Minibinder mutations at the surface of a 4Fe-4S ferredoxin

The target was a 4Fe-4S ferredoxin, one of a family of small iron-sulfur proteins that carry electrons. The binder's site was a largely hydrophobic patch of helices and loops.

Target sequence: MPADTTTEKTKPEKGAKSKRRSRVHIQDERCKGCGFCIEFCPKDVLKFSPEFNAKGYHPPSVIDHDLCSGCMMCYMLCPEFAIFIERLDTDPTEQPEA

Starting minibinder: QPLYYLREMARSGRSRYFRHSYRMLREMARYLIRKGKIDDASIRYLAMIGLMVADSYREKAREEGDLEAARFFASLSEDTFFEMILEVIRLLQ

Here is the predicted structure of the unmutated complex.
């Protein structure tokens, strides 16, 4: 048997990101109000903001960041690149997404 | 075959728009499979969304000088997206 205590995939790190801390970032002024991110969010993290952006659209707003699983659906469906997901790890410094 | 071209271009890494589009198609297909919505109306609805996204990618790609990506996205139709989504569903099953 290998040195079984050392090569275990550290269950806290690999538990499908069991911490699941993601932060939703919305660039309101890029949004054109299509609502796709809201409709297809599997965790219902988003709702329409009551506020208009400068273009006259209601962008999404975040109900609760802790609901976000980090699935990226909103990012992929956004035609304006107005929304992206920052995945938080054990070092939650505000590093820009690269 | 638009899907095969898109997949090849996404793999080449030359444009983020090809990568984003190919990922979007895969996630649309996975969504439909997960929800048990592999029917023409559901696929058509996502094809319409895909076309709207592609139109935006066309504009952004043109603004950034990525003319190959802009031309590809300009060539797409809702029917083309429908078929691409359906093909990806077949590949994932």
């Amino acid at each position: 048997m290998p040195a079984d205590t050392t090569t275990e995939k550290t269950k806290p790190e690999k538990g499908a990101k069991s911490k699941r801390r993601s932060r939703v970032h919305i660039q309101d002024e890029r949004c054109k109000g299509c609502g796709f991110c809201i409709e297809f969010c599997p965790k219902d993290v988003l709702k329409f903001s009551p506020e208009f952006n400068a273009k006259g659209y209601h962008p999404p707003s975040v109900i609760d960041h802790d609901l976000c699983s980090g699935c990226m659906m909103c990012y992929m469906l956004c035609p304006e690149f107005a929304i992206f997901i920052e995945r938080l790890d054990t070092d939650p410094t505000e590093q820009p997404e690269a | 075959q638009p899907l095969y071209y898109l997949r090849e271009m996404a793999r080449s890494g030359r444009s983020r728009y090809f990568r984003h589009s190919y990922r979007m198609l895969r996630e649309m297909a996975r969504y439909l499979i997960r929800k048990g919505k592999i029917d023409d109306a559901s696929i058509r609805y996502l094809a319409m969304i895909g076309l709207m996204v592609a139109d935006s990618y066309r504009e952004k790609a043109r603004e950034e000088g990525d003319l190959e990506a802009a031309r590809f996205f300009a060539s797409l139709s809702e029917d083309t997206f429908f078929e691409m989504i359906l093909e990806v569903i077949r590949l994932l099953q």

The target's helices supplied F36, E39, F40, M73, Y75, M76 and L77, and its loops supplied C71, M72, C78, P79, E80 and F81. The binder faced them with helices 2 and 3. All structures were computer models, and all effects on binding were predicted from them rather than measured. Each step mutated the best binder so far, called the reference.

Step 1 combined H20V and S56M, and computationally this binder bound far less favorably than the reference. H20 had hydrogen-bonded to target Y75, and S56 to the backbone of target P79. Neither new side chain could make such a bond, but the variant could not be placed reliably, leaving the cause unresolved.

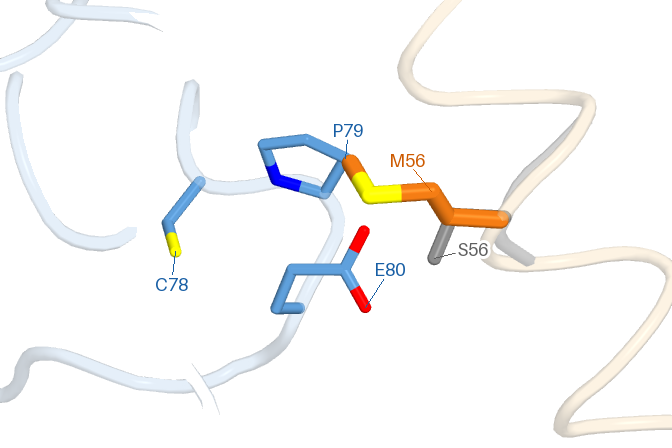
S56M overlaid on the earlier pose, with the old side chain gray, the new one orange and target C78, P79 and E80 blue. Only one of the repeated predictions is pictured each time, with dashes for its possible hydrogen bonds; the discussion ignores those that don't recur across predictions.

Step 2, V53Y, was likely a large setback. V53 on helix 3 had rested against target P79. No dependable complex emerged with tyrosine, whose ring may have been too bulky for that space.

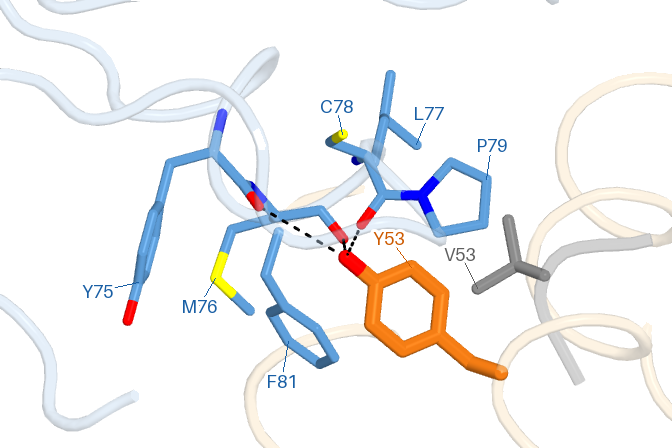
V53Y beside target Y75 through P79 and F81.

Step 3 introduced Q1G and Y45R, and predicted binding stayed about the same. Position 1 made no lasting contact in either form. Y45 had hydrogen-bonded to target E39 and lain against F40, whereas arginine formed a salt bridge with E39, perhaps an even trade. Neither mutation was kept.

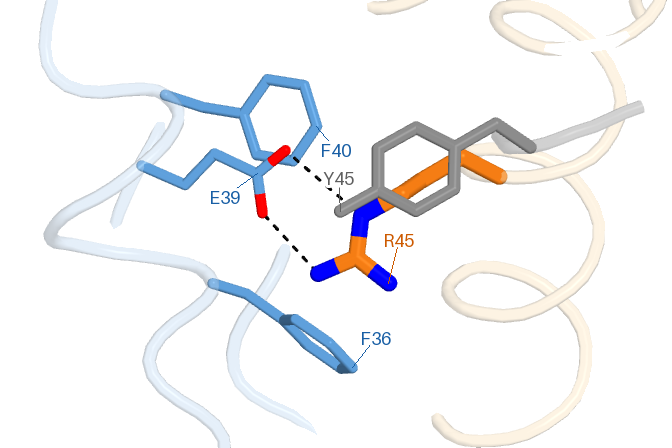
Y45R with target F36, E39 and F40.

The R23D variant of step 4 was expected to bind more strongly than the reference, and replaced it. Both side chains touched target M76 from helix 2, and binder H20 now reached M76 too. That small change did not clearly explain the gain.

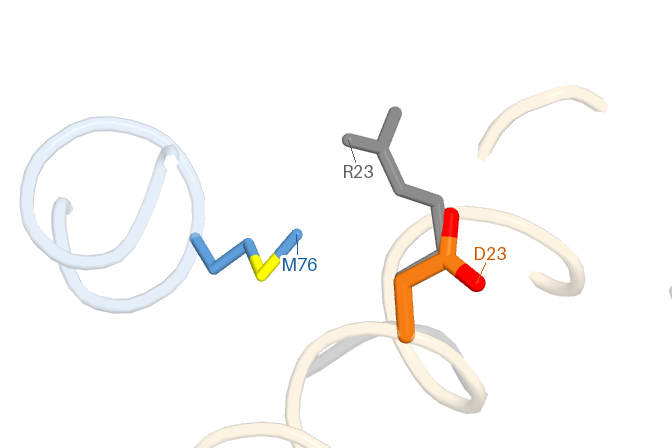
R23D near target M76, with the old binder laid onto the new pose.

In the M24S variant of step 5, the modelled interaction was weakened. M24 on helix 2 had nestled against target M76 and L77. Serine offered a hydrogen bond to the M76 backbone, apparently too little to repay the lost hydrophobic contact.

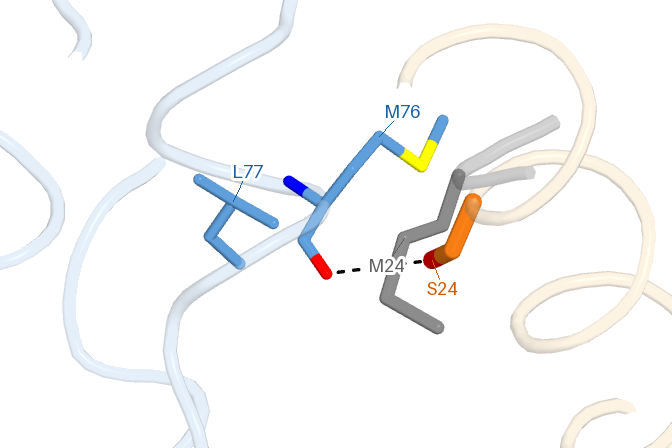
M24S with target M76 and L77.

Step 6 paired E27Y with Y45R, and the predicted hold on the target was tighter. E27 had touched target M76, while tyrosine spanned M72 and M76, and R45 again paired with target E39. Aromatic rings sit well against methionine, and Y45R had seemed neutral in step 3, so E27Y was the likelier contributor, although it was never tested alone. Both joined the reference.

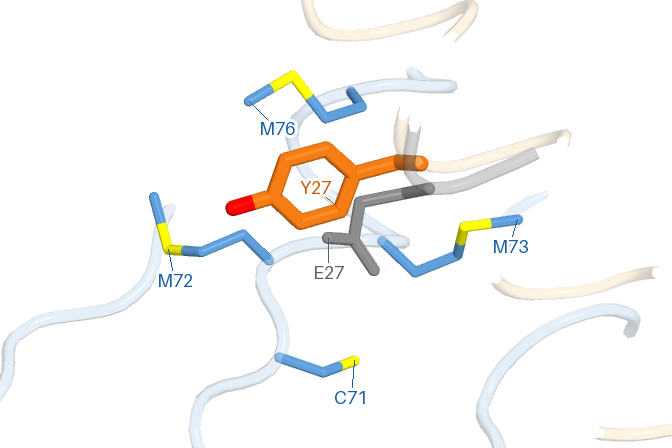
E27Y among target C71, M72, M73 and M76.

In step 7, the binder carrying Y27E and V53R was computed to bind far less favorably. Glutamate gave up the contact with target M72. Arginine left target P79 and hydrogen-bonded to the backbones of Y75, M76 and C78, while the binder shifted and its Y17 came off target F81. Both the lost ring and a long, charged residue in a snug nonpolar spot could have hurt.

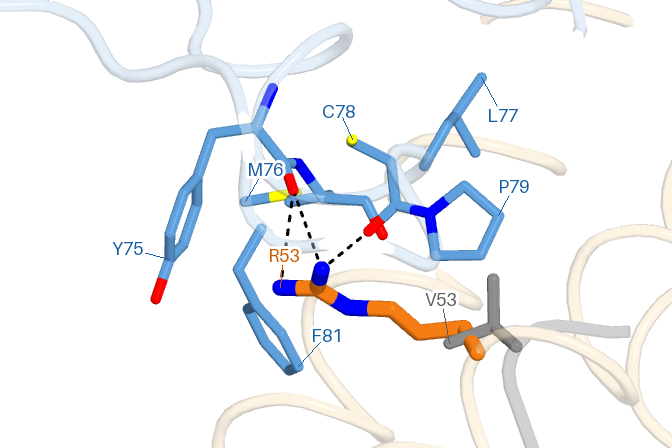
V53R beside target Y75 through P79 and F81.

Step 8, L25I with M48R, was likely a setback. Neither position, on helices 2 and 3 respectively, touched the target consistently before or after. Binder I49 lost a contact with target L77, but the contacts offered no clear explanation.

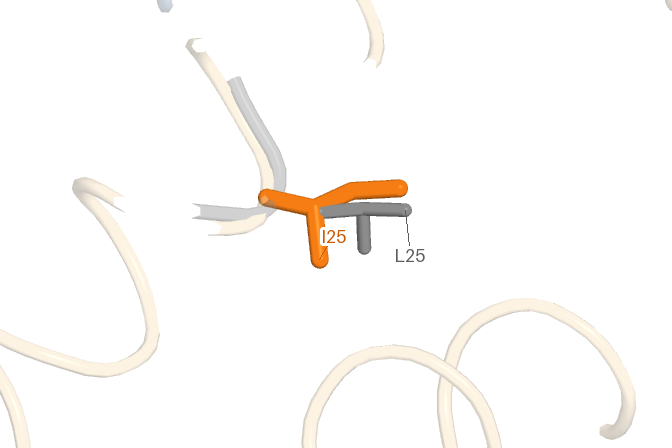
L25I, with no target residue close enough to draw.

With S56Y in step 9, predicted binding deteriorated sharply. Serine had fitted against target P79 and bonded to its backbone. As in step 1, a larger residue here came with no trustworthy binding arrangement, suggesting little spare room beside that loop.

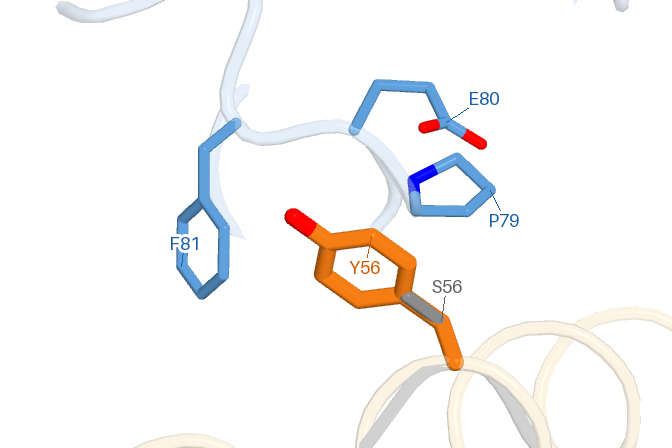
S56Y overlaid on the earlier pose, near target P79, E80 and F81.

The L46F variant of step 10 was expected to bind more strongly, and became the reference. Leucine on helix 3 had touched only target F40, while phenylalanine reached M73 as well. The broader ring probably filled the hydrophobic space between them better.

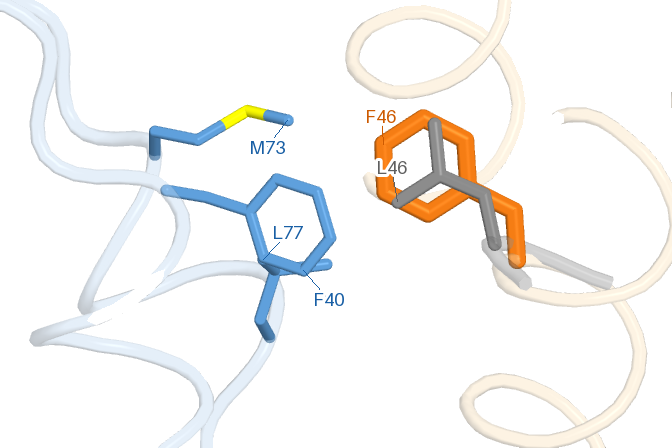
L46F with target F40, M73 and L77.

In the Y17R variant of step 11, the modelled interaction was greatly weakened. Y17 on helix 2 had leaned on target F81, but arginine found no stable partner, and the salt bridge from binder K60 to target E80 also disappeared. The aromatic pairing may have steadied this end of the interface.

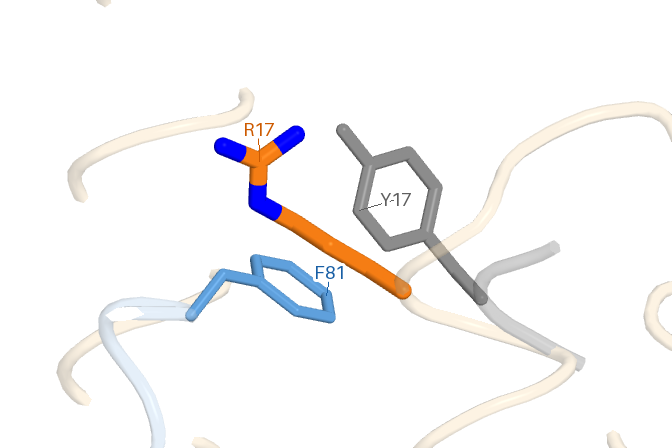
Y17R near target F81.

Step 12 made R16H and M24I, and the predicted hold was looser. Histidine lost the contact R16 had made with target F81. Isoleucine touched target L77 as well as M76, but the binder moved, taking its Y17 and H20 off target F81 and its Y27 off target M72. The branched side chain may have fitted less easily than flexible methionine, though either mutation could have been responsible.

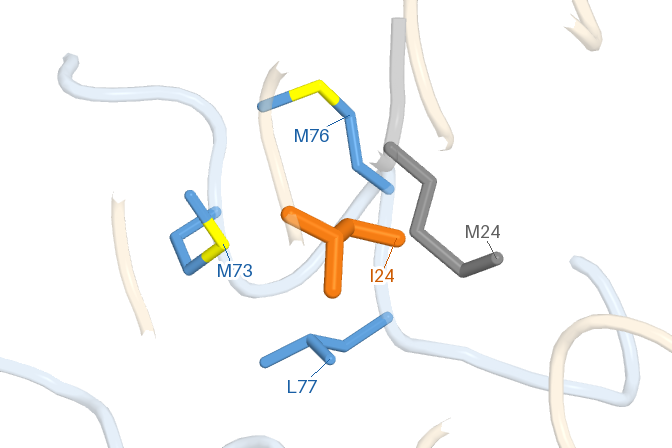
M24I with target M73, M76 and L77.

Computationally, the step 13 binder carrying H20W and I49F bound far less favorably. Tryptophan lost histidine's hydrogen bond to the target Y75 backbone and its contact with F81. Phenylalanine kept target F36 and F40 and added L77 and P79, yet the binder was displaced and its Y17, D23 and Y27 each lost a contact. Together the larger rings probably crowded the interface.

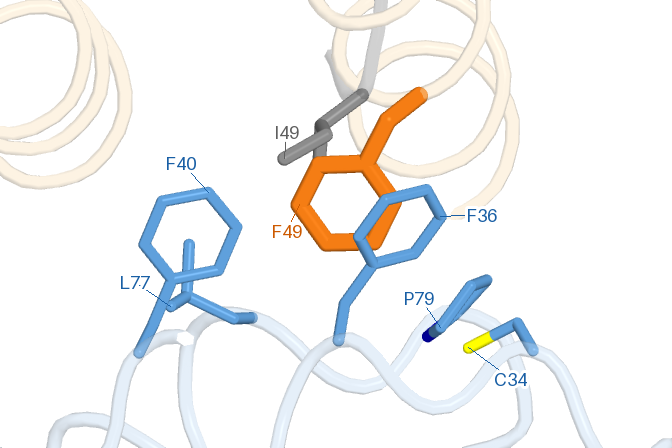
I49F among target C34, F36, F40, L77 and P79.

Step 14, F46I, was likely a major setback. Isoleucine retained target F40 but no longer reached M73, and the binder shifted, losing the same contacts from its Y17, H20 and Y27 as in step 12. This suggested that the ring at 46 helped to seat the whole binder.

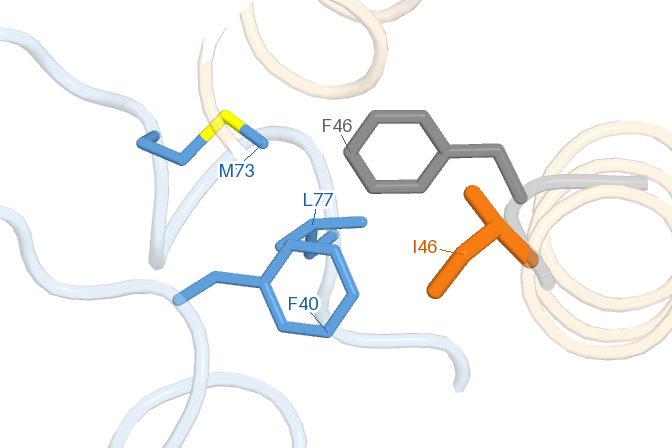
F46I with target F40, M73 and L77.

With the reversal D23R in step 15, predicted binding was essentially unchanged, and D23 stayed. Either residue touched target M76. The advantage of aspartate in step 4 therefore seemed to depend on the surrounding design more than on any fixed need for negative charge.

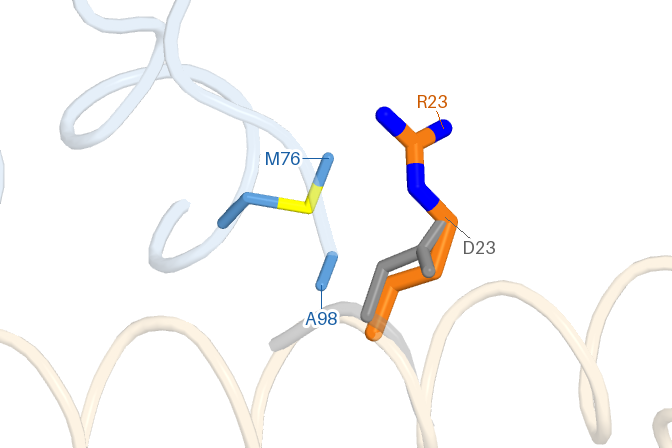
D23R near target M76 and A98.

The step 16 variant, Y17T with D23I, was expected to bind more weakly than the reference. Isoleucine maintained the contact with target M76, but threonine did not reach F81, and binder K60 lost its bridge to target E80. The resemblance to step 11 pointed to position 17, without excluding a cost from D23I.

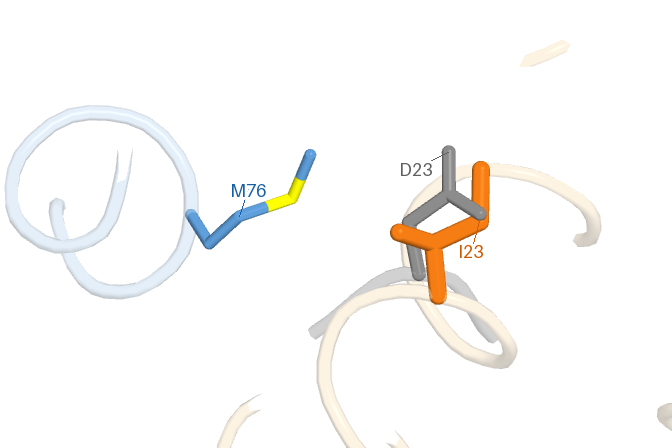
D23I beside target M76.

In the Y57M variant of step 17, the modelled binding strength was roughly preserved, and the reference kept Y57. Methionine took over the contact with target F81 from helix 3. Binder H20 and Y27 gained hydrogen bonds to the target backbone, perhaps offsetting losses that included Y17's contact with target F81 and K60's bridge to target E80.

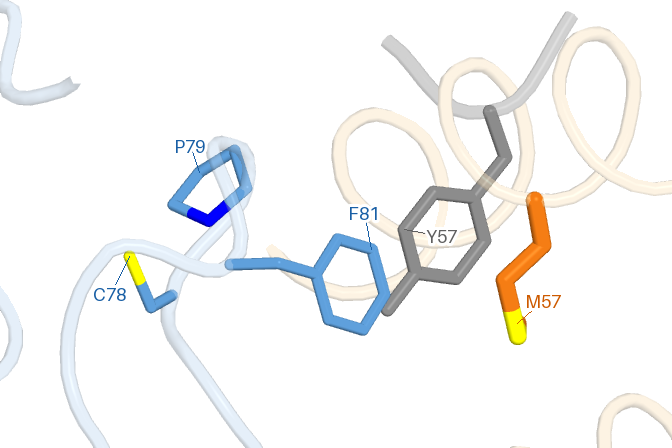
Y57M with target C78, P79 and F81.

Step 18 made K60R, and the predicted hold loosened. Lysine on helix 3 had touched target F81 and formed a salt bridge with E80. Arginine kept F81 but lost the bridge and lay near the positively charged target R30, so the same charge was probably less well placed.

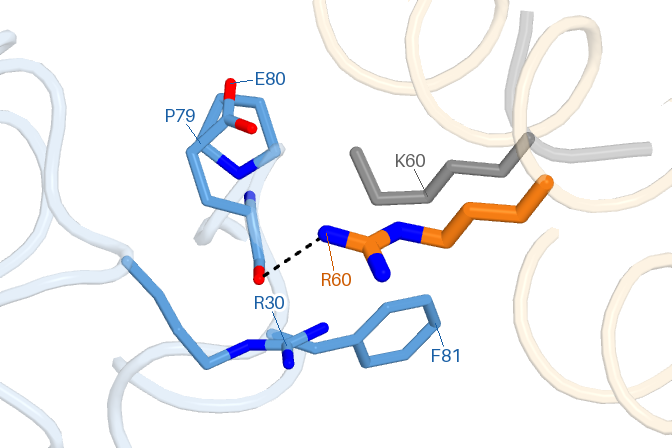
K60R among target R30, P79, E80 and F81.

The best design overall came from step 10 and carried R23D, E27Y, Y45R and L46F. It was predicted to bind far better than the start, with a confidently modelled interface.

Final sequence: QPLYYLREMARSGRSRYFRHSYDMLRYMARYLIRKGKIDDASIRRFAMIGLMVADSYREKAREEGDLEAARFFASLSEDTFFEMILEVIRLLQ

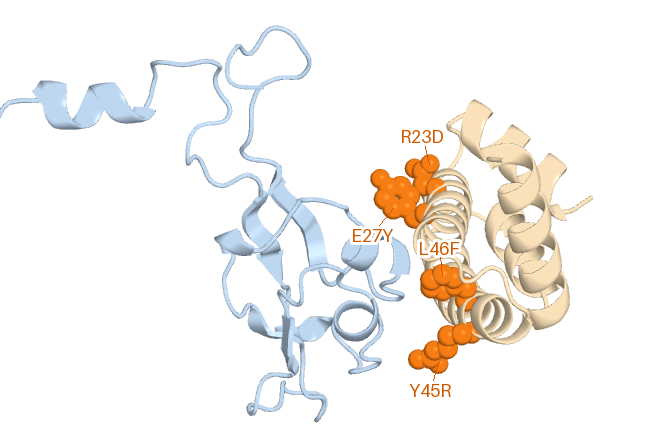
The final complex, with the target pale blue, the binder pale orange and side chains that differ from the start as orange spheres.

Overall, the predictions favored broad hydrophobic coverage of the target's methionines and phenylalanines. Aromatic rings suited binder position 27, over target M72, M73 and M76, and position 46, between target F40 and M73. Target F81 was best served by tyrosine at binder position 17, while 57 accepted tyrosine or methionine. Methionine was preferred at 24, and binder M28, Y31, I49 and M52 completed the nonpolar surface, though none of those four was tested alone. The favored polar contacts were hydrogen bonds from H20 and S56 to the target backbone and salt bridges from K60 to target E80 and R45 to target E39, although tyrosine appeared comparable at 45. Position 23 showed no consistent charge preference.

The predictions disfavored enlarging binder V53 or S56, enlarging H20 and I49 together, removing the ring at 17 or 46, shortening M24 to serine and exchanging K60 for arginine. Every variant that shifted the binder's seating was predicted to bind worse, despite gaining new contacts.